The target was a ribosomal protein eL8/eL30/eS12/Gadd45 domain-containing protein, from a family known for binding RNA. The site was one face of a helix together with the loops beside it, and the binder was a helical miniprotein of 79 residues. All structures and binding outcomes described here were predicted computationally, and none was measured.

Target sequence: MGKIKHESDSIKQESGDTSVKGETVDELSYEEKVANCNEISKPMASKKLAKKCYKLVKKAMKQKSFARCGLKDVQKRIRKGETGIVVFAGDIWPLEIMCHLPIVCEDKDIPYVYVPSRKDLGAAMGVKRGCLTVLIRPHDEYKDSYSELHEEIKHLGVAL

Starting binder sequence: QSIEEIKRLFEKIDGYYRIYGRHFFEYFKENAKNEDEKKELLRILLRILKRYRKIKIKNEKDEEILEEIIRLIEYKISQ

Here is the predicted structure of the unmutated complex.
């Protein structure tokens, strides 16, 4: 790619390198994010499925917080019998803080899936620090998307 | 009886499985009120342990303990 020397190199020439990494780095490819996840983060969403999760989280946030972020809050709601879809971040350490949650979800028949980045999950929730886990509650405003995602994630668990 | 032995075996594996066992049995105690519920939770535990069987095992002793845990769970479920 010719000229890039001046262009790519022009300013960023190098400049771009570091700053670009900041936001555009994609920060890491999807595969690289997955490789950074802990060993128990299964089932892991495909890139396509993760995008569906993030979209549904955003829709649920528009409905008076029908997406709930937070390890303790999500656990409490599930134990009280709330249903939904659970999305975990897989880049959490020490992994012992969340390692039992899949059992809770399976016991309560709540489909769950991992996505590779707590920051990406947090971005969908509008949370700067990231989110370790999100409970997406059903709502009529996104009923079709919810039902489709719910079934898709449920079948991921079966395949395992 | 065999539940207590399973619990005891989890305590013997250092690290991840010890903590995992503590979380599981705390949940188990609070949420399994009858034999059917106990078996269902043990089926879930078995499924997850098999999913992660190779993870965090660093020596043959711990591997043998984990395999014994799995065997005892399978036995208890089959009762």
């Amino acid at each position: 790619m010719g000229k890039i020397k001046h262009e790519s190199d022009s300013i960023k020439q190098e400049s771009g390198d570091t700053s670009v990494k900041g936001e555009t780095v994609d920060e890491l490819s999807y595969e690289e994010k997955v490789a950074n996840c802990n060993e128990i983060s299964k089932p892991m969403a495909s890139k396509k499925l993760a995008k569906k999760c993030y979209k549904l989280v955003k829709k649920a946030m528009k409905q008076k917080s029908f997406a709930r972020c937070g390890l303790k809050d999500v656990q409490k709601r599930i134990r009280k019998g709330e249903t939904g879809i659970v999305v975990f971040a897989g880049d959490i350490w020490p992994l012992e803080i969340m390692c039992h949650l899949p059992i809770v979800c399976e016991d309560k028949d709540i489909p769950y899936v991992y996505v590779p980045s707590r920051k990406d999950l947090g971005a969908a929730m509008g949370v700067k620090r990231g989110c370790l886990t999100v409970l997406i509650r059903p709502h009529d405003e996104y009923k079709d998307s919810y039902s489709e995602l719910h079934e898709e994630i449920k079948h991921l668990g079966v395949a395992l | 009886q065999s539940i207590e032995e399973i619990k005891r075996l989890f305590e013997k594996i250092d690290g991840y499985y010890r903590i995992y066992g503590r979380h599981f049995f705390e949940y188990f105690k609070e949420n399994a009120k009858n034999e059917d519920e106990k078996k269902e939770l043990l089926r879930i535990l078995l499924r997850i342990l098999k999913r992660y069987r190779k993870i965090k095992i660093k020596n043959e002793k711990d591997e043998e303990i984990l395999e014994e845990i799995i065997r005892l769970i399978e036995y208890k479920i089959s009762q």

On the target, Ile40, Leu95, Cys99, Pro102, Ile103 and Val104 formed a hydrophobic strip, bordered by the acidic Glu39, Glu96, Glu106 and Asp107. The binder laid its second and third helices along it. Each mutant of the binder was made from the running best, initially the starting design, and compared with it.

The first mutant combined p.Ile19Asn in the second helix with p.Leu41His in the third, replacing side chains that rested on target Glu96 and Asp107, respectively. Computed binding went down sharply. No reliable bound arrangement emerged, suggesting that nonpolar packing mattered at one or both positions, even against acidic neighbours.

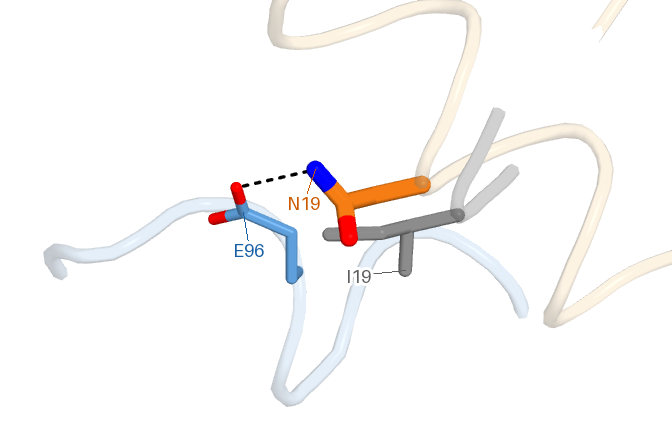
The p.Ile19Asn mutation beside target Glu96, with the old side chain gray, the new one orange and target residues blue. In every panel, a dashed line is a polar contact in that particular model; some don't hold up in repeat predictions, and the text doesn't count them.

Next came p.Tyr16Phe and p.Glu40Lys. Binder Tyr16, in the second helix, lay against target Ile40, Leu95, Glu96 and Cys99, while Glu40, in the third, had no stable partner. The pair was expected to enhance affinity and became the running best. The phenylalanine kept the hydrophobic contacts, and the lysine gave target Asp107 a salt bridge and a backbone hydrogen bond, although binder His23 and Tyr52 lost hydrogen bonds. Either shedding a hydroxyl in a greasy patch or reversing a charge near an acid could have helped.

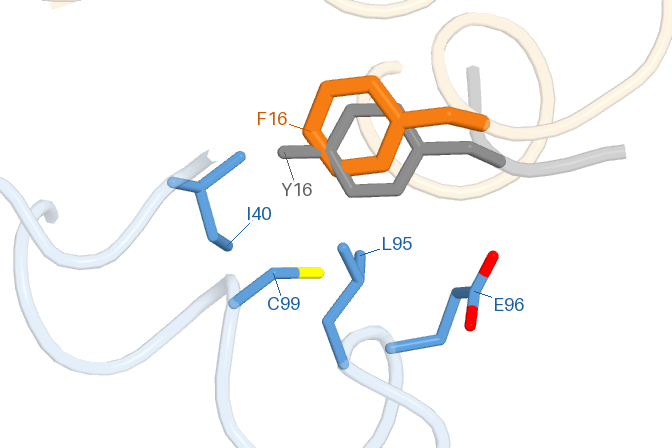
The p.Tyr16Phe mutation among target Ile40, Leu95, Glu96 and Cys99.

The third mutant carried p.Phe16Tyr, p.Tyr27Lys and p.Arg51Gln. Besides restoring the hydroxyl, it removed a second-helix ring that covered target Ile103 and Val104 and hydrogen-bonded to Asp107, and a third-helix arginine that bonded to target Glu106 and Tyr112. The predicted loss was large, and the binder could not be placed with confidence. Since tyrosine had been tolerated at position 16, the other two mutations were likelier causes.

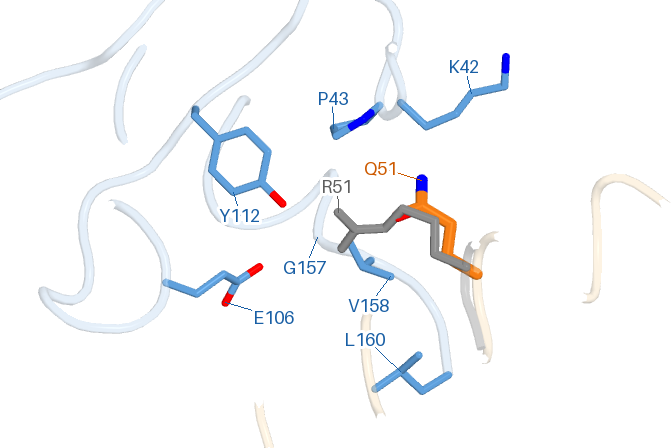
The p.Arg51Gln mutation near target Lys42, Glu106, Tyr112 and Leu160.

With p.Tyr52Thr and p.Lys56Asn, the changes fell on a third-helix ring touching target Ile40 and a loop lysine that grazed target Glu39 and Leu95. They were predicted to destabilize the complex greatly. The threonine made no lasting contact and the asparagine only brushed Glu39, so the shorter side chains probably left this end of the strip uncovered.

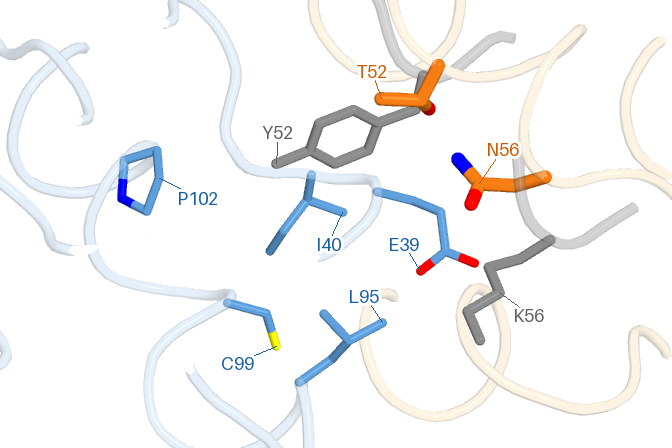
The p.Lys56Asn and p.Tyr52Thr mutations with target Glu39, Ile40 and Leu95.

The fifth mutant joined p.Phe16Ile, at the patch around target Leu95, to p.Ile44Arg and p.Ile48Phe in the third helix. Binder Ile44 had leaned on target Glu106 and Asp107, and binder Ile48 on target Pro102 and Ile103. Computed binding fell steeply, leaving no dependable model of the complex. Reshaping three packing residues at once may have spoiled the fit, but none could be singled out.

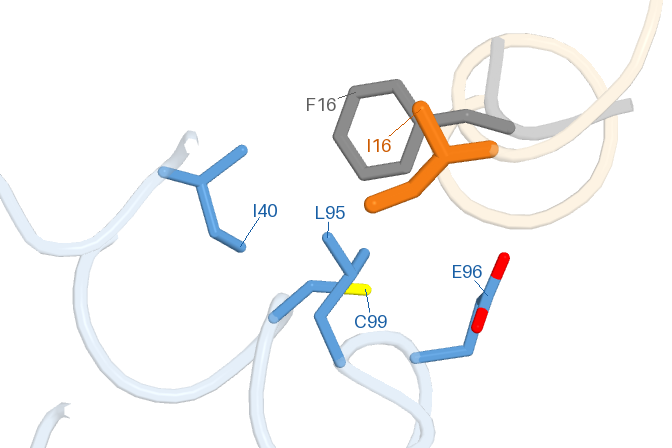
The p.Phe16Ile mutation laid onto the earlier pose, with target Ile40, Leu95, Glu96 and Cys99.

Four mutations followed together: p.Tyr20Phe, p.His23Arg, p.Lys40Trp and p.Leu41Arg. In the second helix, Tyr20 had touched target Cys99 and Ile103, and His23 target His100; the other two residues met target Asp107. The set was expected to reduce affinity severely. The binder shifted, bringing its Phe20 onto the patch that its Phe16 vacated, while the tryptophan only skimmed Asp107 and binder Arg41 found no partner. A weakened hold on that aspartate may have let the helices slide.

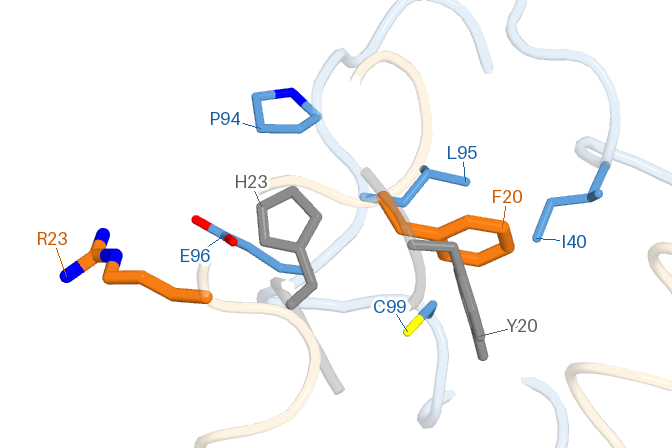
The p.Tyr20Phe and p.His23Arg mutations near target Ile40, Leu95, Glu96 and Cys99, with the old binder laid onto the new pose.

The seventh mutant comprised p.Lys12Asn, p.Glu37Gln, p.Arg47Met and p.Lys56Leu. The first two positions had no regular target contact, third-helix Arg47 paired with target Glu106, and Lys56 hardly reached target Glu39 and Leu95. Computed binding went up, and all four were carried forward. The leucine settled against Glu39 and Leu95, and the methionine lay on Glu106, which lost its salt bridges to the binder. Better hydrophobic cover from the loop was a plausible reason, though it was not isolated.

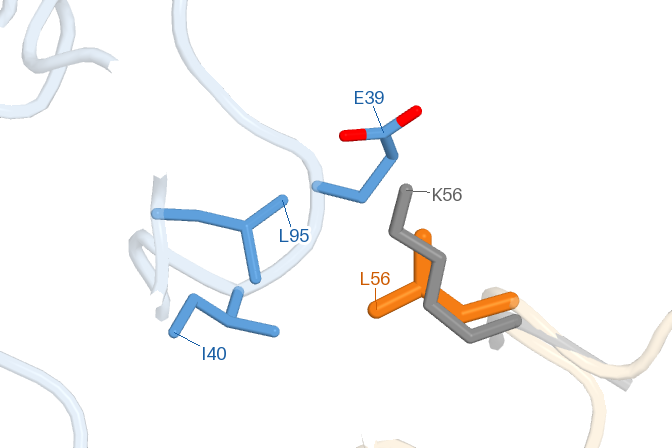
The p.Lys56Leu mutation beside target Glu39, Ile40 and Leu95.

On that background, p.Arg51Tyr and p.Ile55Val altered an arginine hydrogen-bonded to target Tyr112 and the Lys42 backbone, and a third-helix isoleucine resting on target Glu39. The result was a predicted loss. The tyrosine bonded to the Glu39 backbone instead and the valine kept its contact, but binder Leu56 traded target Leu95 for Ile40. The new interactions apparently did not repay those given up.

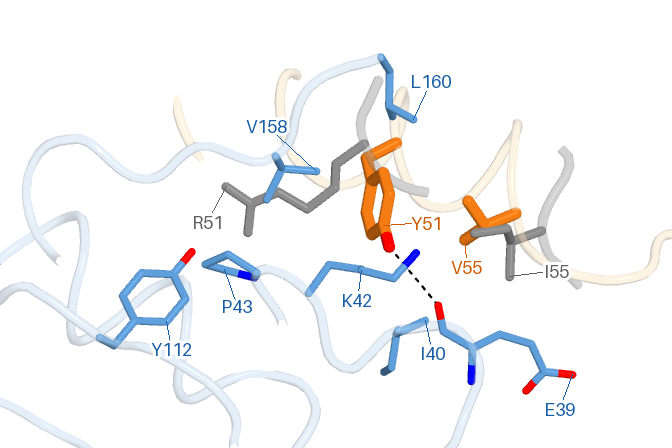
The p.Arg51Tyr and p.Ile55Val mutations with target Glu39, Lys42, Tyr112 and Leu160.

The same two residues changed through p.Arg51Trp and p.Ile55Thr, while p.Tyr20Val replaced the ring over target Cys99 and Ile103. This mutant was predicted to destabilize the complex strongly. The binder moved, with the tryptophan against target Glu39, Ile40, Trp93 and Leu95, the valine scarcely reaching Cys99, and the threonine disengaged. Less bulk in the middle and more at one end may have tipped it.

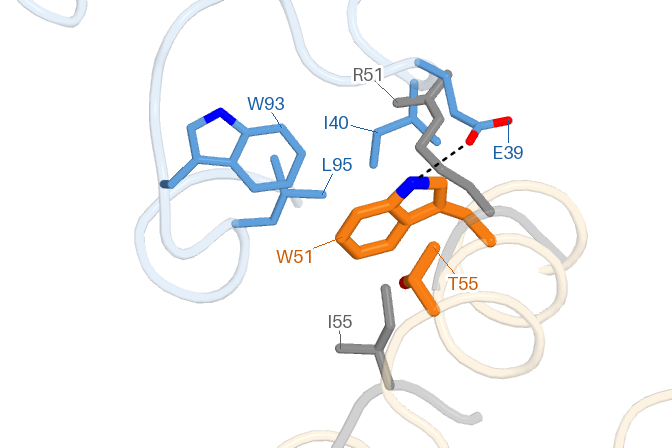
The p.Arg51Trp and p.Ile55Thr mutations near target Glu39, Ile40, Trp93 and Leu95, with the old binder laid onto the new pose.

The tenth mutant changed only the second helix, with p.Phe16Leu, p.Ile19Thr and p.Tyr27Arg. The old residues had met the target's Leu95 patch, its Glu96, and its Ile103, Val104 and Asp107, respectively. Computed binding dropped a long way, and no convincing placement remained. Losing aromatic rings at both ends of the helix probably removed too much packing.

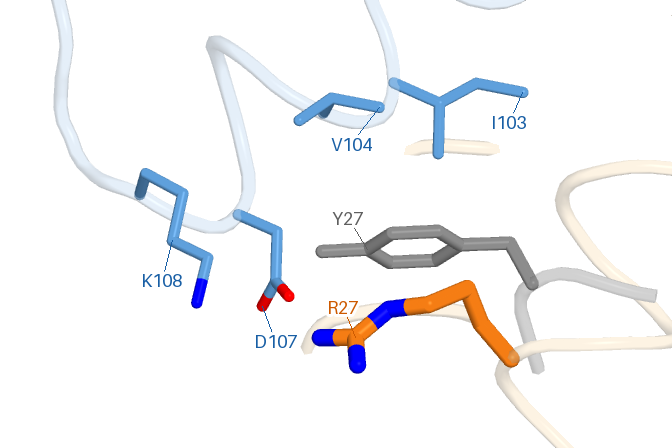
The p.Tyr27Arg mutation laid onto the earlier pose, with target Ile103, Val104, Asp107 and Lys108.

Then p.Phe16Met put a flexible chain in place of the ring by target Leu95, and p.Tyr27Phe removed the hydroxyl bonded to target Asp107. The pair was expected to reduce affinity greatly. The bound geometry was too uncertain to read, but hydrophobicity alone seemed insufficient: the flat ring, the hydrogen bond or both appeared to matter.

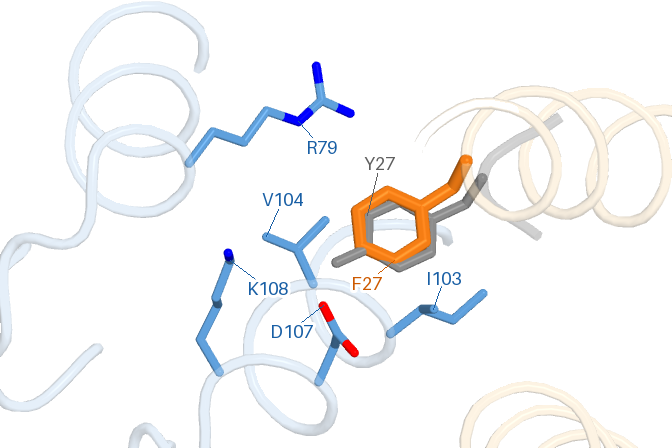
The p.Tyr27Phe mutation among target Arg79, Ile103, Val104 and Asp107.

The twelfth mutant brought together p.Phe16Asn, p.Tyr20Phe, p.Phe24Tyr and p.Leu56Val. Binder Phe16 and Leu56 had shared target Leu95, while Tyr20 and its second-helix neighbour Phe24 shared target Ile103. Computed binding went down. The new tyrosine stayed on Ile103, but the other three side chains reached target Met98, and binder Ile48 left target Pro102. Thinner cover of the original strip was a possible cause.

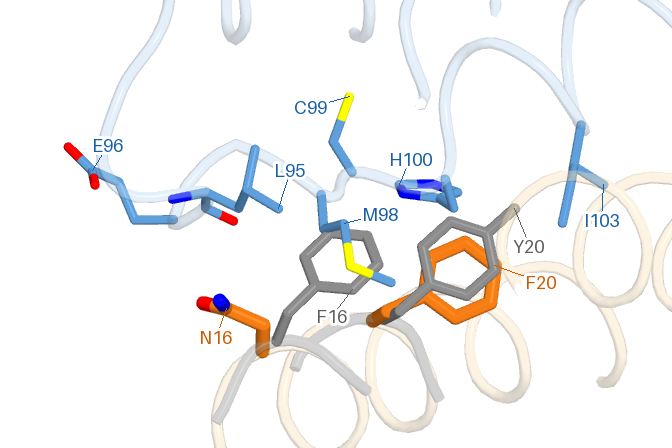
The p.Tyr20Phe and p.Phe16Asn mutations near target Leu95, Met98, Cys99 and Ile103, with the old binder laid onto the new pose.

In the next mutant, p.Phe16Ile, p.Tyr20Ser and p.Met47Gly shortened residues lying on the target's Leu95 patch, its Cys99 and Ile103, and its Glu106. A large predicted loss followed. The isoleucine retained only Leu95, the serine just grazed Cys99, and the glycine made no stable contact. Binder Ile48 also lost its partners, as though too little volume remained to keep the surfaces together.

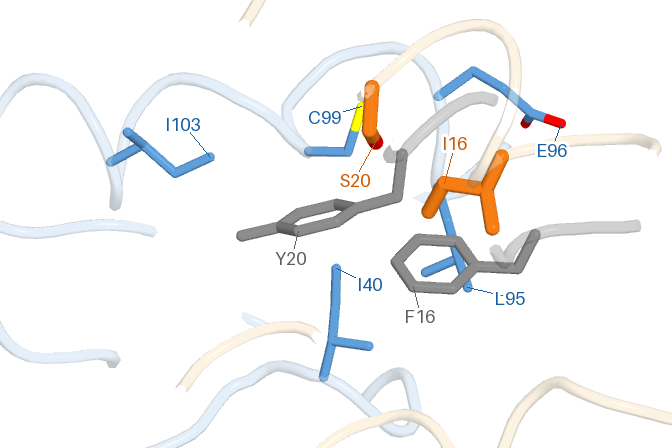
The p.Phe16Ile and p.Tyr20Ser mutations with target Ile40, Leu95, Cys99 and Ile103.

The pair p.Tyr20Thr and p.Leu56Ser replaced the ring on target Cys99 and Ile103 and the leucine on target Glu39 and Leu95. It was predicted to destabilize the complex severely. Only glancing contacts with Cys99 and Glu39 survived at these positions, presumably because small hydroxyl-bearing side chains offered neither the reach nor the nonpolar surface of the originals.

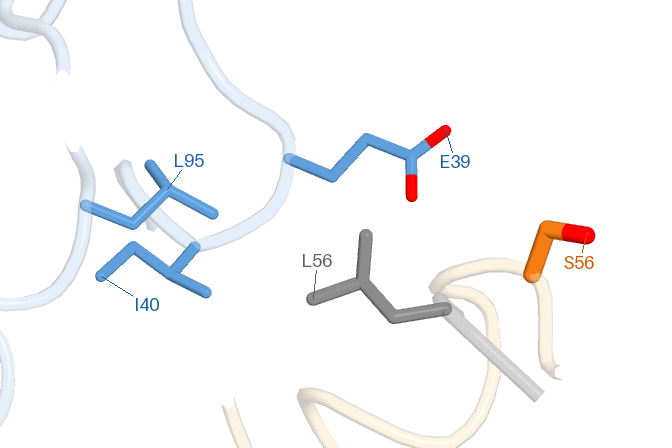
The p.Leu56Ser mutation beside target Glu39, Ile40 and Leu95.

The fifteenth mutant carried p.Tyr20Leu, p.Met47Arg and p.Ile48Phe, at residues that between them covered Cys99, Pro102, Ile103 and Glu106 of the target helix. It was predicted to stabilize the complex and became the running best. The leucine lay against target Cys99 and His100, the arginine restored a salt bridge to Glu106, and the phenylalanine spanned Pro102, Ile103 and Glu106. A smaller hydrophobe at position 20 may have complemented the larger one at 48; the same phenylalanine had been part of a large predicted loss in the fifth mutant, in different company.

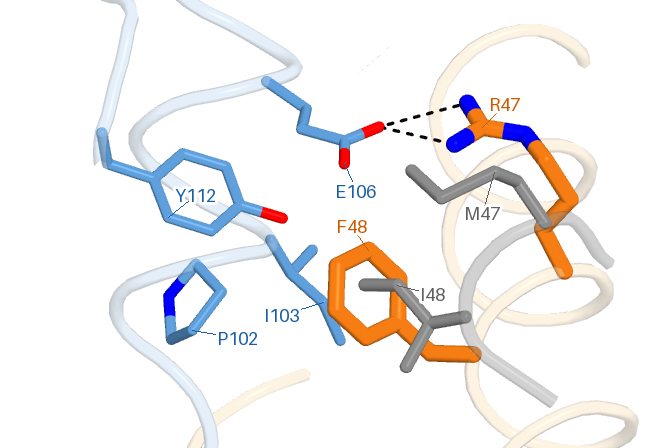
The p.Ile48Phe and p.Met47Arg mutations with target Pro102, Ile103, Glu106 and Tyr112.

From there, p.Leu45Val trimmed a third-helix residue that brushed target Ile103, and p.Phe48Met replaced the newly installed ring. The two were expected to reduce affinity. The valine fell out of contact and the methionine held only Ile103, although binder Arg51 regained hydrogen bonds. The broad aromatic face seemed to suit this surface better than a narrow chain.

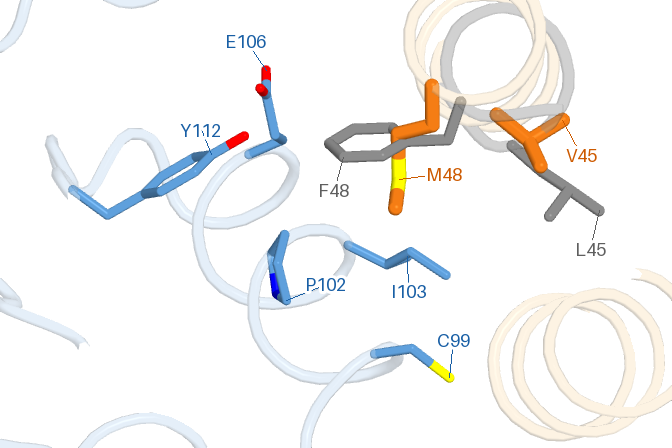
The p.Phe48Met and p.Leu45Val mutations near target Pro102, Ile103 and Glu106.

Another mutant combined p.Lys40His, p.Ile44Thr and p.Arg51Glu. The lysine had bridged to target Asp107, the isoleucine had covered target Ile103, Glu106 and Asp107, and the arginine by now only skimmed target Lys42 and Leu160. Computed binding declined. The histidine hardly met Asp107, the threonine kept only Ile103, and the glutamate rested on Leu160. The lost salt bridge and reduced positive charge probably suited this acidic edge less well.

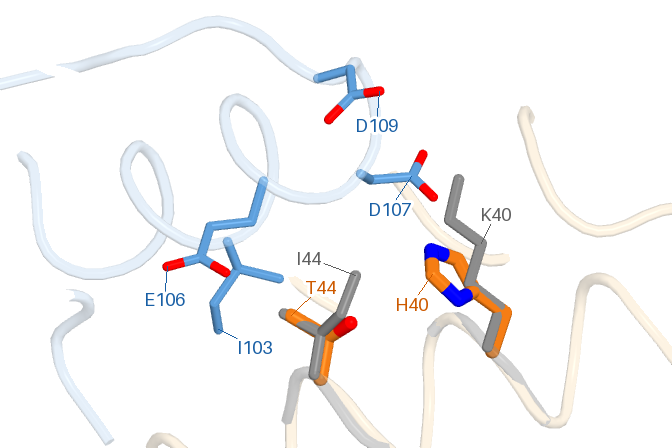
The p.Ile44Thr and p.Lys40His mutations with target Ile103, Glu106, Asp107 and Asp109.

The eighteenth mutant introduced p.Ile19Val opposite target Glu96, with p.Leu41Phe and p.Ile44Lys at two residues touching target Asp107. The predicted loss was large. The valine and phenylalanine kept those partners, but binder Lys44 no longer reached target Ile103, and binder Lys40 lost its salt bridge and hydrogen bond to Asp107. A second lysine one turn away, or the bulkier ring next door, may have displaced it.

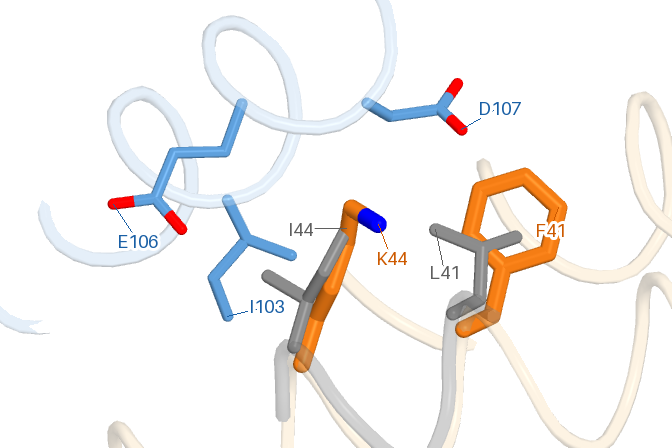
The p.Ile44Lys and p.Leu41Phe mutations beside target Ile103, Glu106 and Asp107.

The best design overall was the fifteenth mutant, with a large predicted gain over the start. It carried p.Lys12Asn, p.Tyr16Phe, p.Tyr20Leu, p.Glu37Gln, p.Glu40Lys, p.Ile48Phe and p.Lys56Leu, position 47 having returned to arginine, and its interface was modelled with confidence.

Final binder sequence: QSIEEIKRLFENIDGFYRILGRHFFEYFKENAKNEDQKKKLLRILLRFLKRYRKILIKNEKDEEILEEIIRLIEYKISQ

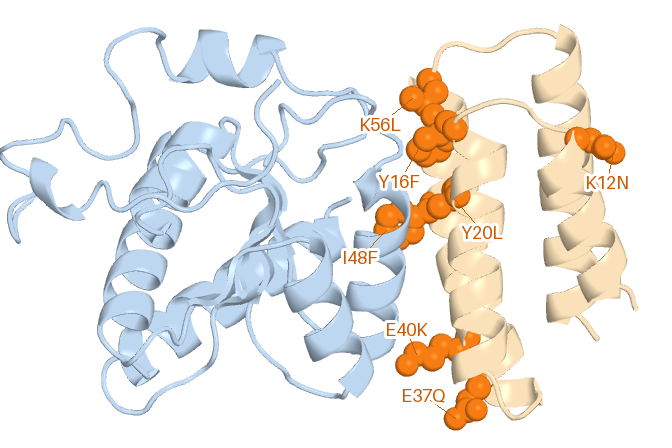
The whole final complex, with the target pale blue, the binder pale orange and side chains that differ from the start as orange spheres.

Because mutations always came in groups, the preferences at single positions remained inferences. The predictions favored continuous nonpolar cover of the target's strip: binder Phe16 on target Ile40, Leu95 and Cys99, binder Leu20 on target Cys99 and His100, and binder Phe24, Ile44 and Phe48 around target Ile103. Binder Ile19, His23, Tyr52 and Ile55 extended the packing. Leucine at binder position 56 accompanied a predicted gain, although it was not among the final design's steady contacts.

At the acidic edge, the predictions favored binder Tyr27, Lys40 and Leu41 around target Asp107, supplying a hydroxyl, a positive charge and nonpolar packing, with arginine or methionine at position 47 facing target Glu106. They disfavored mutants that gave up the ring at binder position 16 or the tyrosine at 27, put small side chains at 20, 52 or 56, replaced Arg51, or placed polar or charged residues at 19, 41 or 44, even where a nearby target acid made a positive charge look attractive.